A tyrosine on a helix of the target, a Cro/CI family transcriptional regulator from Enterobacterales, lies among several side chains of the nanobody designed to bind it. All the structures and binding outcomes described here come from computational prediction, not from experiment.

The target sequence, which may be one domain of the protein, is: MKPVIKTKITGLATKSEIARRIGVKPQAVHQWMLKHIPPYQVIPFCAALEWSVTPHQVDPVLYPNPNDGLPAELHGSSAAA

The starting nanobody is: QVQLQESGGGLVQAGGSLRLSCTASGRTSDIYWMGWFRQAPGKDREFVAAIVWNTGITDNAGSVKGRFTISRDNAKNTVYLQMNSLKPEDTAVYYCAAMVISYGSSYTLRQYWGQGTQVTVSS

The predicted pose of the binder on its target:
């Protein structure tokens, strides 16, 4: 995950609040931010941030295209993709 | 809204194998991942393995990698944990878990848990 995306995430919610929304311990979210988000948690993580970051921004290896993993209603027609 | 039922636990000698099953019922259409956690006496519950339901992407804890395999049967709403090369330190209550993502007026995340099944590995 690029540093600019990490900075954006910390501006959106605390690690404790993200953890509460997902149902994990805050220490888990802390470790994810230091290393990587487990593959099975990428979508829940984005959903917990109300899609203010995308799966592509969070894990571009697993989600190589900008709309990968996004709900269909958020796909690019209203945004400059 | 989602009920989870585990089966397949028991007593096994070190080096042996067990297969756990967990079947989901109720409002299963919004399940995003299913998986397994475990809790040994006096320890915190820890992640074991998970599978993303629609894609089949899997993740395993480092301590069980290469020994445990998670799989699914979509038609039966069932997840399996094949546990090989079992060690006494694998002794724990194993809990099935599921993550539901609802796309209503806001995106809602909810975890559901089974009752647990005991796995005991004797030396």
């Amino acid at each position: 995950m690029k540093p600019v995306i990490k900075t954006k995430i910390t501006g959106l919610a605390t690690k404790s609040e993200i953890a509460r929304r997902i149902g994990v311990k805050p220490q888990a979210v802390h470790q994810w931010m230091l290393k990587h988000i487990p593959p099975y948690q990428v979508i829940p993580f984005c959903a917990a941030l109300e899609w203010s970051v995308t799966p592509h921004q969070v894990d571009p290896v697993l989600y190589p295209n900008p709309n990968d993993g996004l709900p269909a209603e958020l796909h690019g027609s209203s945004a400059a993709a | 809204q989602v009920q989870l039922q585990e089966s397949g636990g028991g007593l096994v000698q070190a080096g042996g194998s067990l297969r756990l099953s967990c079947t989901a019922s109720g409002r299963t259409s919004d399940i995003y991942w299913m998986g397994w956690f475990r809790q040994a006496p006096g320890k915190d519950r820890e992640f074991v393995a998970a599978i993303v339901w629609n894609t089949g992407i899997t993740d395993n804890a480092g301590s069980v990698k290469g020994r445990f395999t998670i799989s699914r049967d979509n038609a039966k709403n069932t997840v399996y944990l094949q546990m090989n090369s079992l060690k006494p330190e694998d002794t724990a209550v194993y809990y099935c878990a599921a993550m539901v993502i609802s796309y209503g007026s806001s995106y809602t995340l909810r975890q559901y848990w089974g009752q647990g099944t005991q796995v005991t590995v004797s030396s």

Residues are numbered sequentially along each chain, without an antibody numbering scheme. The tyrosine is target Y40, and around it are binder W33 from CDR1, F47 from the framework, and A50, V52 and D59 from CDR2. CDR3 lies across a largely nonpolar surface formed by the target's helical residues I22, P44 and A48, and extends to loop residues W51 and P71. Every mutation is made in the binder, and each mutant is compared with the parent, the best design up to that point.

The first mutant combines Y107D and Q111A in CDR3. In the parent, Y107 rests against target W51, and Q111 hydrogen-bonds to the backbone of target I22. Predicted affinity falls sharply, and the mutant is discarded. The complex cannot be modelled reliably, so there are no new contacts to interpret. Aspartate removes a broad ring and alanine has no side-chain hydrogen-bonding group; either loss could be responsible.

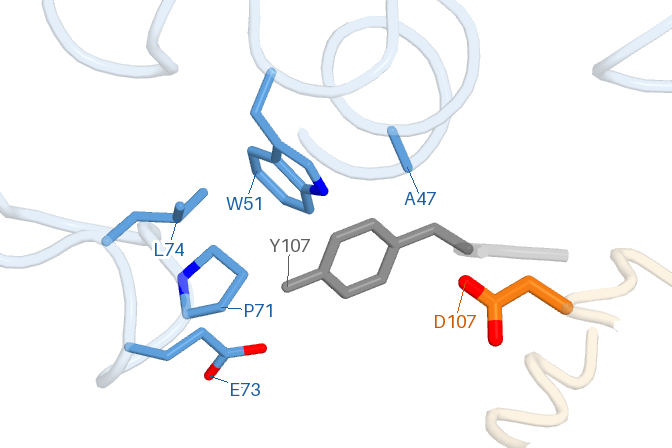
Y107D near target W51, P71 and E73, with the mutant laid onto the parent's pose, the old side chain in gray, the new one in orange and target residues in blue. Here and below, any dashes link polar atoms that lie close in one sampled model; only those that persist from model to model count as bonds in the text.

Y107W replaces the same tyrosine beside target W51 with a larger aromatic residue. This mutant is a better predicted binder and becomes the parent. The tryptophan keeps the contact with W51 and also reaches target P71. The gain probably comes from covering more of this patch with nonpolar surface.

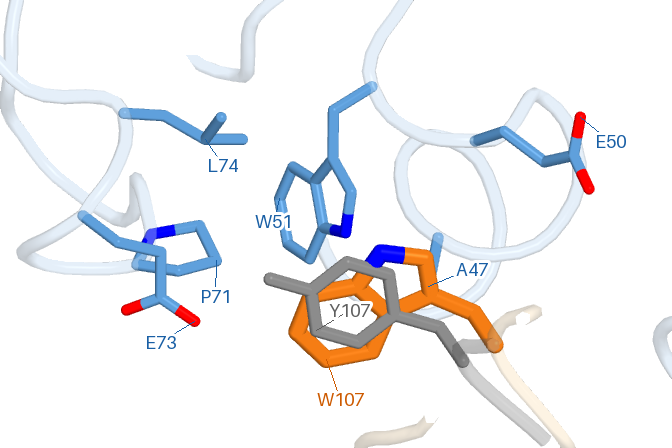
Y107W with the surrounding target residues, including E50, W51 and P71.

In CDR2, V52I adds a single carbon to a side chain that lies against target Y40. Predicted affinity decreases, and valine stays. The isoleucine still touches Y40, and binder Y103 picks up a contact with target W51, so no lost contact explains the result. The space beside Y40 may simply fit the smaller residue better.

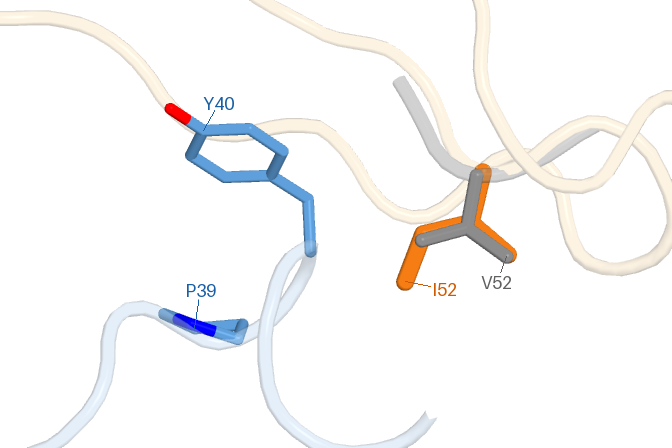
V52I beside target P39 and Y40.

Q111D alters the CDR3 glutamine, which in the current parent hydrogen-bonds to the backbone of target I22 and G23. The mutation is predicted to be severely damaging and is dropped. Aspartate makes no stable contact, and the nanobody settles in a different position. Binder I101 leaves target P44, while binder L109 leaves I22 and A48. Aspartate is shorter than glutamine and cannot donate a hydrogen bond from its side chain, so the loop has probably lost a tether that helps seat its hydrophobic residues.

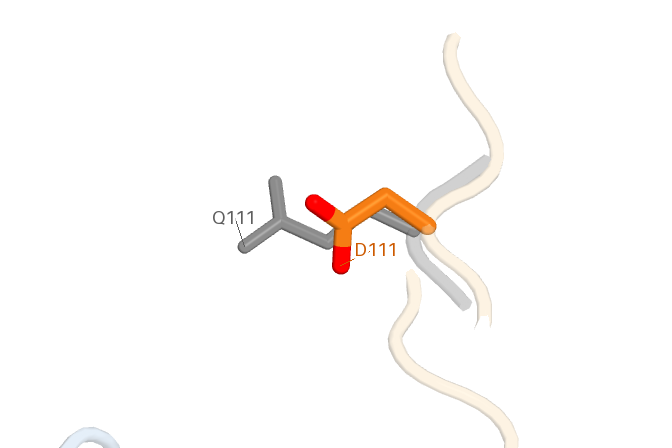
Q111D, with the parent laid onto the mutant's pose and no target residue near enough to be drawn.

Y32K introduces a positive charge in CDR1, where the tyrosine covers target I43 and P44. The result is a poorer predicted binder, and the parent is retained. Lysine finds no steady partner, and a salt bridge between binder D44 and target K25 also disappears. A flexible, charged side chain is probably a poor match for the hydrocarbon surface of an isoleucine and a proline.

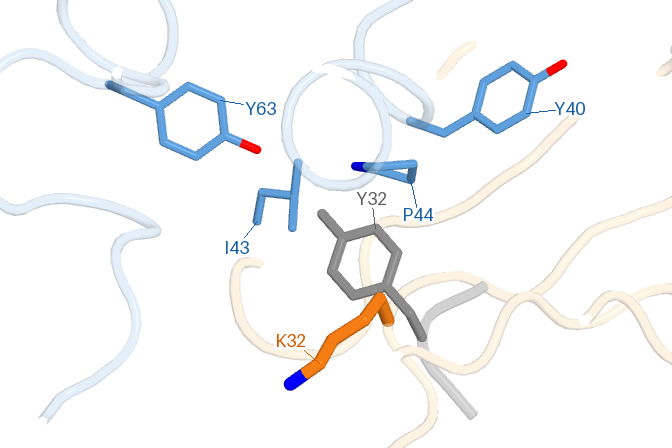
Y32K near target Y40, I43 and P44.

The next mutant pairs D59Y in CDR2 with W107M in CDR3. D59 sits against target P39 and Y40, and W107 against W51 and P71. Predicted affinity falls steeply, so the pair is rejected. No dependable binding geometry emerges. Tyrosine adds bulk and removes a charge near Y40, while methionine gives up an aromatic ring, and this mutant alone cannot separate the two effects.

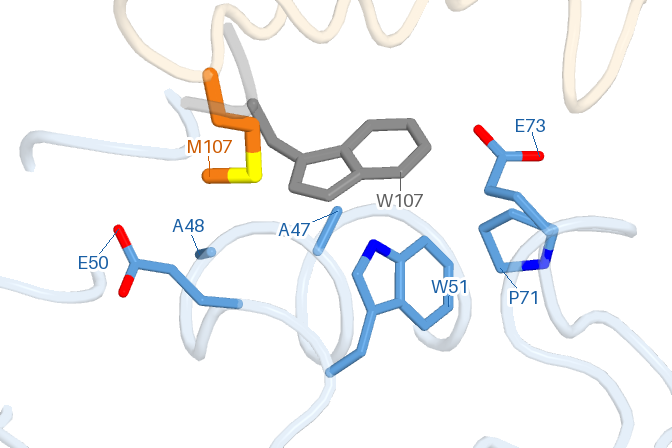
W107M among target A47, E50, W51 and P71.

Y32V in CDR1 is then combined with S106K in CDR3. Y32 contacts target I43 and P44, whereas S106 has no consistent partner. Predicted affinity increases greatly, and both mutations pass into the new parent. Valine preserves the contacts with I43 and P44, and the lysine has no steady contact with the target. Elsewhere, binder I57 gains target Y63 and binder I101 gains A47, while M99 and I101 loosen from P44 and the salt bridge from binder D44 to target K25 is lost.

That salt bridge is evidently dispensable in this model. A compact hydrophobic residue at position 32 may let the loops settle more favorably, and K106 may act through its charge or the shape of CDR3. Neither mutation is tested alone, so the credit belongs to the pair.

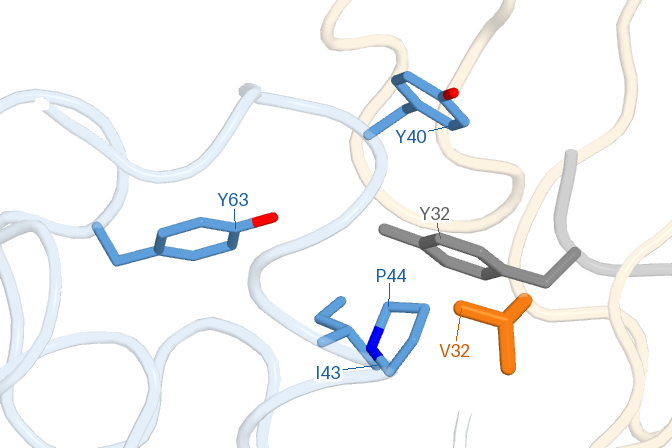
Y32V with target Y40, I43, P44 and Y63.

T55S removes a methyl group from a CDR2 residue that only grazes target Y63. The mutation is predicted to be tolerated, but it offers no clear gain and is not kept. Serine no longer makes a steady contact, which suggests that the original one contributes little.

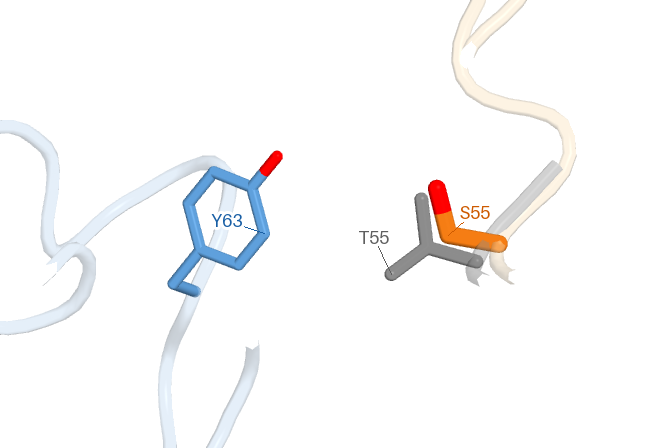
T55S near target Y63.

W107F and L109I together reshape two hydrophobic residues of CDR3. W107 now spans target E50, W51 and P71, and L109 lies over I22, P44 and A48. Predicted affinity falls, and neither mutation is carried forward. Phenylalanine merely brushes A47, and isoleucine moves to R21, A47 and A48, away from I22 and P44. New contacts from binder M99 to target P44 and from binder Y103 to target W51 apparently do not compensate. Both mutated residues lose partners, so either could account for the decline.

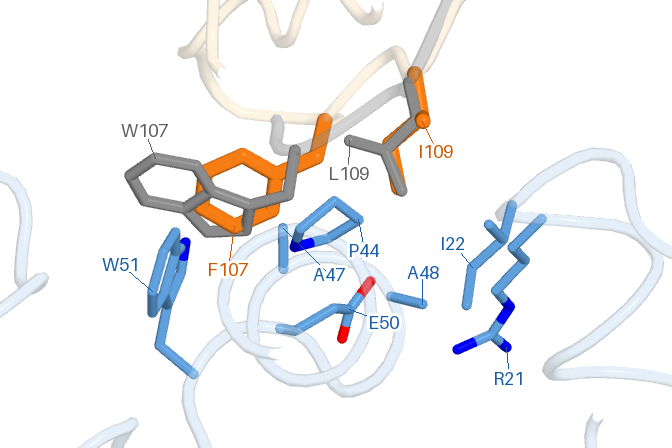
W107F and L109I with target R21, I22, P44, A47, A48, E50 and W51.

V52I is now tested in the parent carrying V32 and K106, where V52 still lies against target Y40. Once again the mutant is a poorer predicted binder, and valine is kept. Isoleucine touches both P39 and Y40, but nearby binder I57 loses target Y63. The same outcome in two backgrounds supports the idea that extra bulk here disturbs the fit of CDR2, even when it adds a contact.

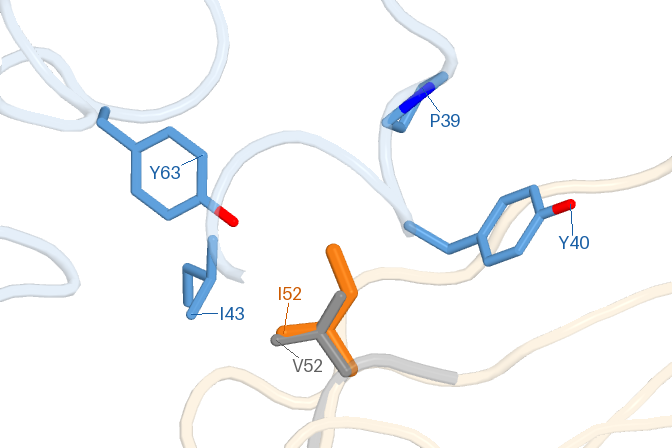
V52I among target P39, Y40, I43 and Y63.

D59N exchanges a carboxylate for an amide of almost the same size at the CDR2 position next to target P39 and Y40. Predicted affinity decreases markedly, and the mutant is set aside. Asparagine keeps P39 but loses Y40. Farther away, binder I101 loses target A47 and binder W107 loses E50. The contacts do not fully explain so large an effect, although the aspartate's charge or hydrogen-bond acceptors may help organize this part of the interface. Such a role would also fit the result for the mutant containing D59Y.

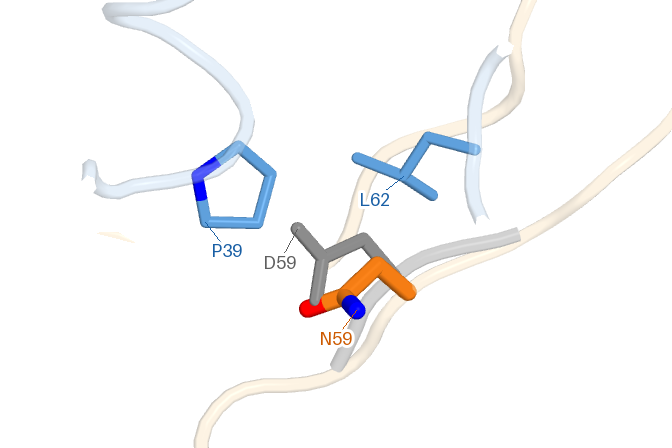
D59N near target P39 and L62, with the parent laid onto the mutant's pose.

S102R places a long, positively charged side chain at a CDR3 position with no regular target contact. Predicted affinity is essentially unchanged, so the parent stands. Binder W107 gains a contact with target E73, but the arginine itself finds no lasting partner. It is probably accommodated because it stays clear of the interface.

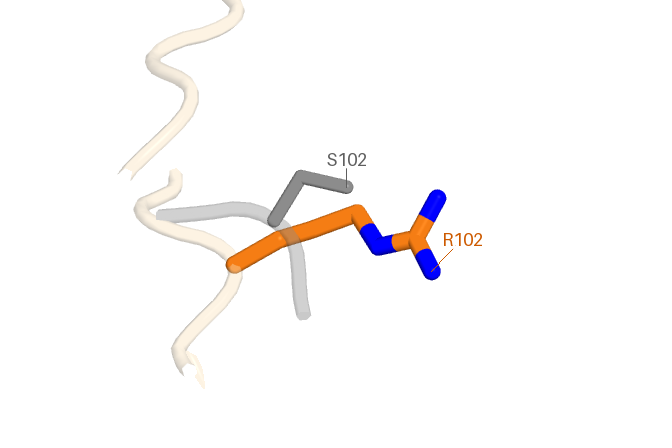
S102R, with no target residue close enough to be shown.

W107M is next made on its own, replacing the tryptophan that contacts target E50, W51 and P71. This mutation is predicted to be tolerated, though without a benefit that would displace the parent. Methionine lies against A47 and E50 instead. A long, flexible hydrophobic side chain can apparently find an alternative fit, so an aromatic ring is not essential. This points to D59Y as the likelier cause of the large predicted loss in the earlier double mutant, although the parents differ.

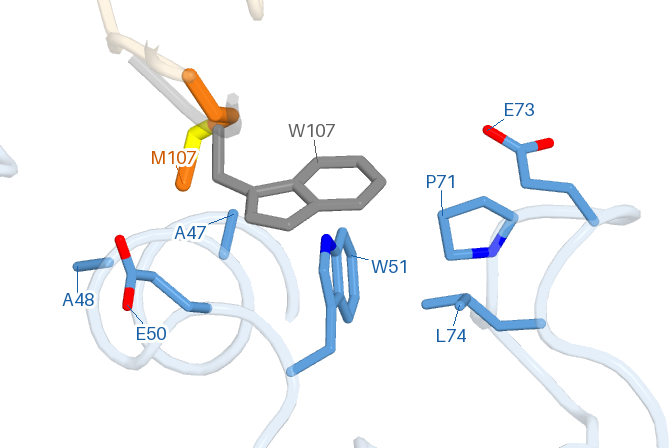
W107M with target A47, E50, W51, P71 and E73.

A50D changes the small CDR2 residue that sits against target Y40. The mutation is predicted to be highly damaging and is discarded. The modelled complex is too uncertain for its contacts to be read. Aspartate probably crowds the tyrosine and brings a charge into an enclosed space, where it would have to give up its surrounding water.

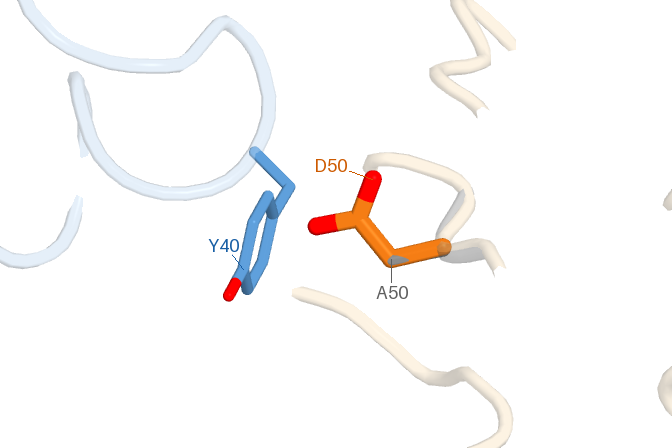
A50D beside target Y40, with the mutant laid onto the parent's pose.

L109I, now alone, replaces the CDR3 leucine over target I22, P44 and A48 with its isomer. Predicted affinity decreases, and leucine remains. Isoleucine touches A47 and A48 but loses I22 and P44, even as binder M99 and I101 close in on P44 and I101 reaches I43. Isoleucine branches nearer the backbone than leucine does, which probably prevents it from filling the same space. This mutation could by itself explain the decline seen when it was paired with W107F.

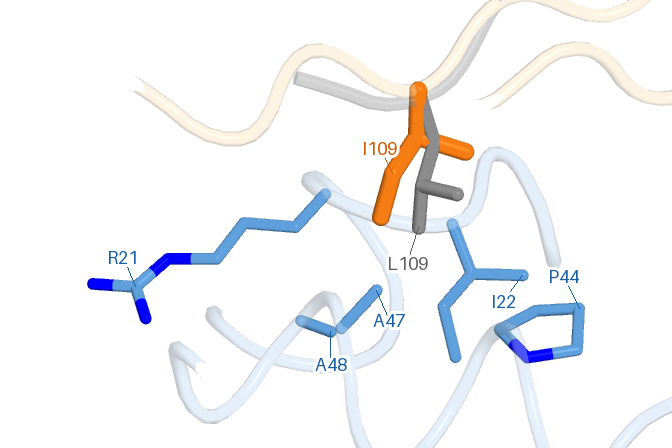
L109I with target R21, I22, P44, A47 and A48.

Another CDR3 mutant combines M99Y and W107V. M99 makes only light contact with target I22 and P44, while W107 covers E50, W51 and P71. The combination is a poorer predicted binder and is not adopted. Y99 rests against I22 and P44 and hydrogen-bonds to the I22 backbone. However, V107 has no steady partner, binder V32 loses P44, and binder L109 loses I22. Valine may be too short for its patch, or tyrosine may displace its neighbors; the two effects cannot be separated.

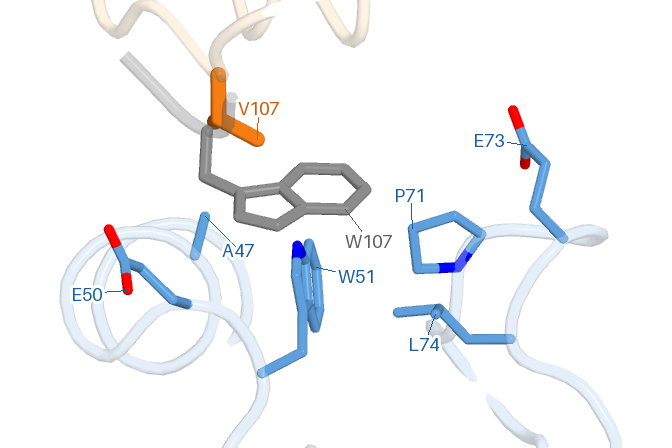
W107V near target E50, W51 and P71.

Y103K substitutes lysine for a CDR3 tyrosine that has no stable target contact in this parent. Predicted affinity rises, and the mutant becomes the parent. The lysine lightly touches target E73. Binder M99 and I101 gain contacts with target P44, and I101 also reaches I43, while binder V32 loses P44. Attraction to the acidic E73 may contribute, although no salt bridge is seen, and the benefit could also come from the altered seating of CDR3.

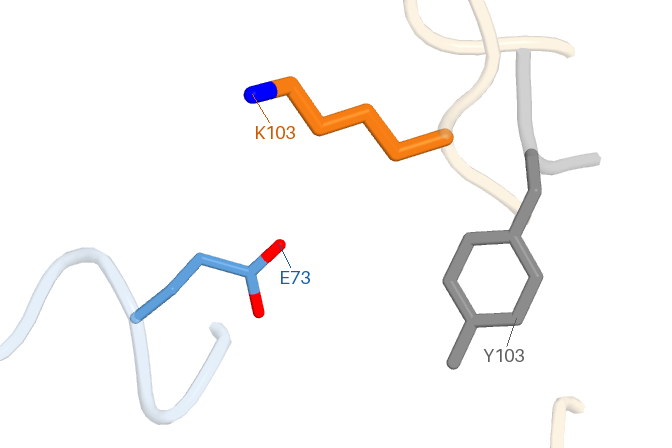
Y103K near target E73.

T58K in CDR2 is paired with L109S in CDR3. T58 just brushes target P39, whereas L109 is now in contact with I22, P44, A47 and A48. Predicted affinity falls a long way, and both mutations are rejected. K58 has no consistent partner, and S109 only skims I43, P44 and A47. The nanobody shifts: its A50 and V52 leave target Y40, W33 leaves P44, V52 moves to L62 and Y63, and framework F37 meets Y40. Replacing a well-fitted leucine with a small polar residue is a plausible cause, in keeping with L109I, but an effect of T58K cannot be excluded.

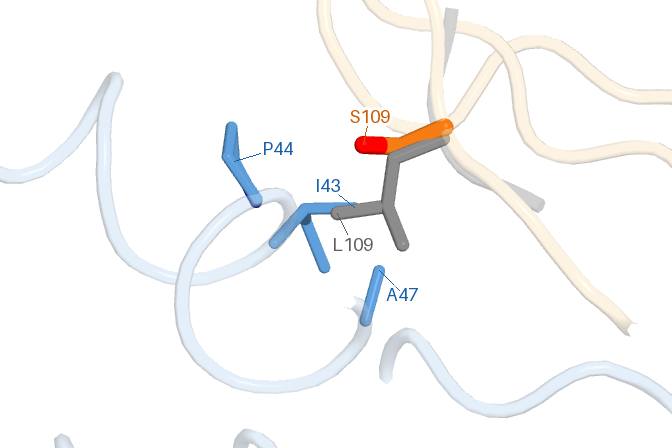
L109S near target I43, P44 and A47, with the parent laid onto the mutant's pose.

The best design overall carries Y32V, Y103K, S106K and Y107W. It is a far better predicted binder than the starting nanobody, and its interface is modelled with confidence.

Its sequence is: QVQLQESGGGLVQAGGSLRLSCTASGRTSDIVWMGWFRQAPGKDREFVAAIVWNTGITDNAGSVKGRFTISRDNAKNTVYLQMNSLKPEDTAVYYCAAMVISKGSKWTLRQYWGQGTQVTVSS

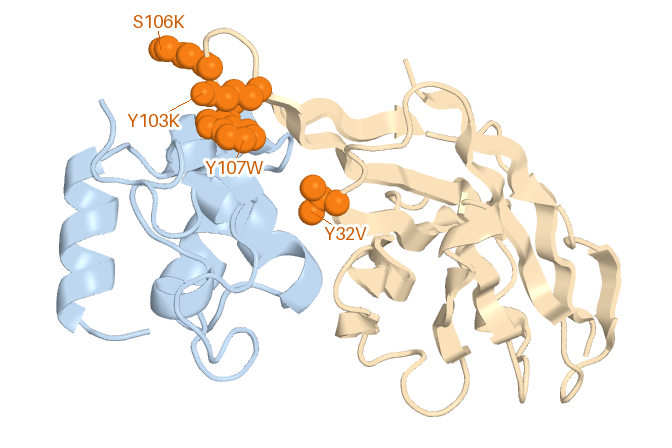
The whole final complex, with the target in pale blue, the binder in pale orange and the side chains that differ from the start as orange spheres.

The predictions favor a binder that fits closely around target Y40, using W33, F47, A50, V52 and D59, with I57 against neighboring L62 and Y63. Alanine at 50, valine at 52 and aspartate at 59 are preferred to every replacement tried. Extra bulk at 52, a charge at 50 and loss of the carboxylate at 59 are all best avoided.

Across target I22, I43, P44, A47 and A48, the predictions favor hydrophobic side chains of the proper shape: leucine at binder position 109, supported by M99 and I101, and a nonpolar residue at 32, where valine serves well in combination with K106. Lysine at 32 and isoleucine at 109 are disfavored. So is aspartate in place of Q111, although that glutamine's early hydrogen bonds are not among the final contacts.

At the patch around target E50, W51 and P71, the predictions favor a large hydrophobic residue at binder position 107. Tryptophan, which in the final model also touches E73 and forms a backbone hydrogen bond with E50, is preferred to tyrosine, and methionine does about as well as tryptophan. Positive charge is best placed at the margins of the interface, where arginine at 102 is predicted to be tolerated and lysine at 103, near target E73, to be advantageous.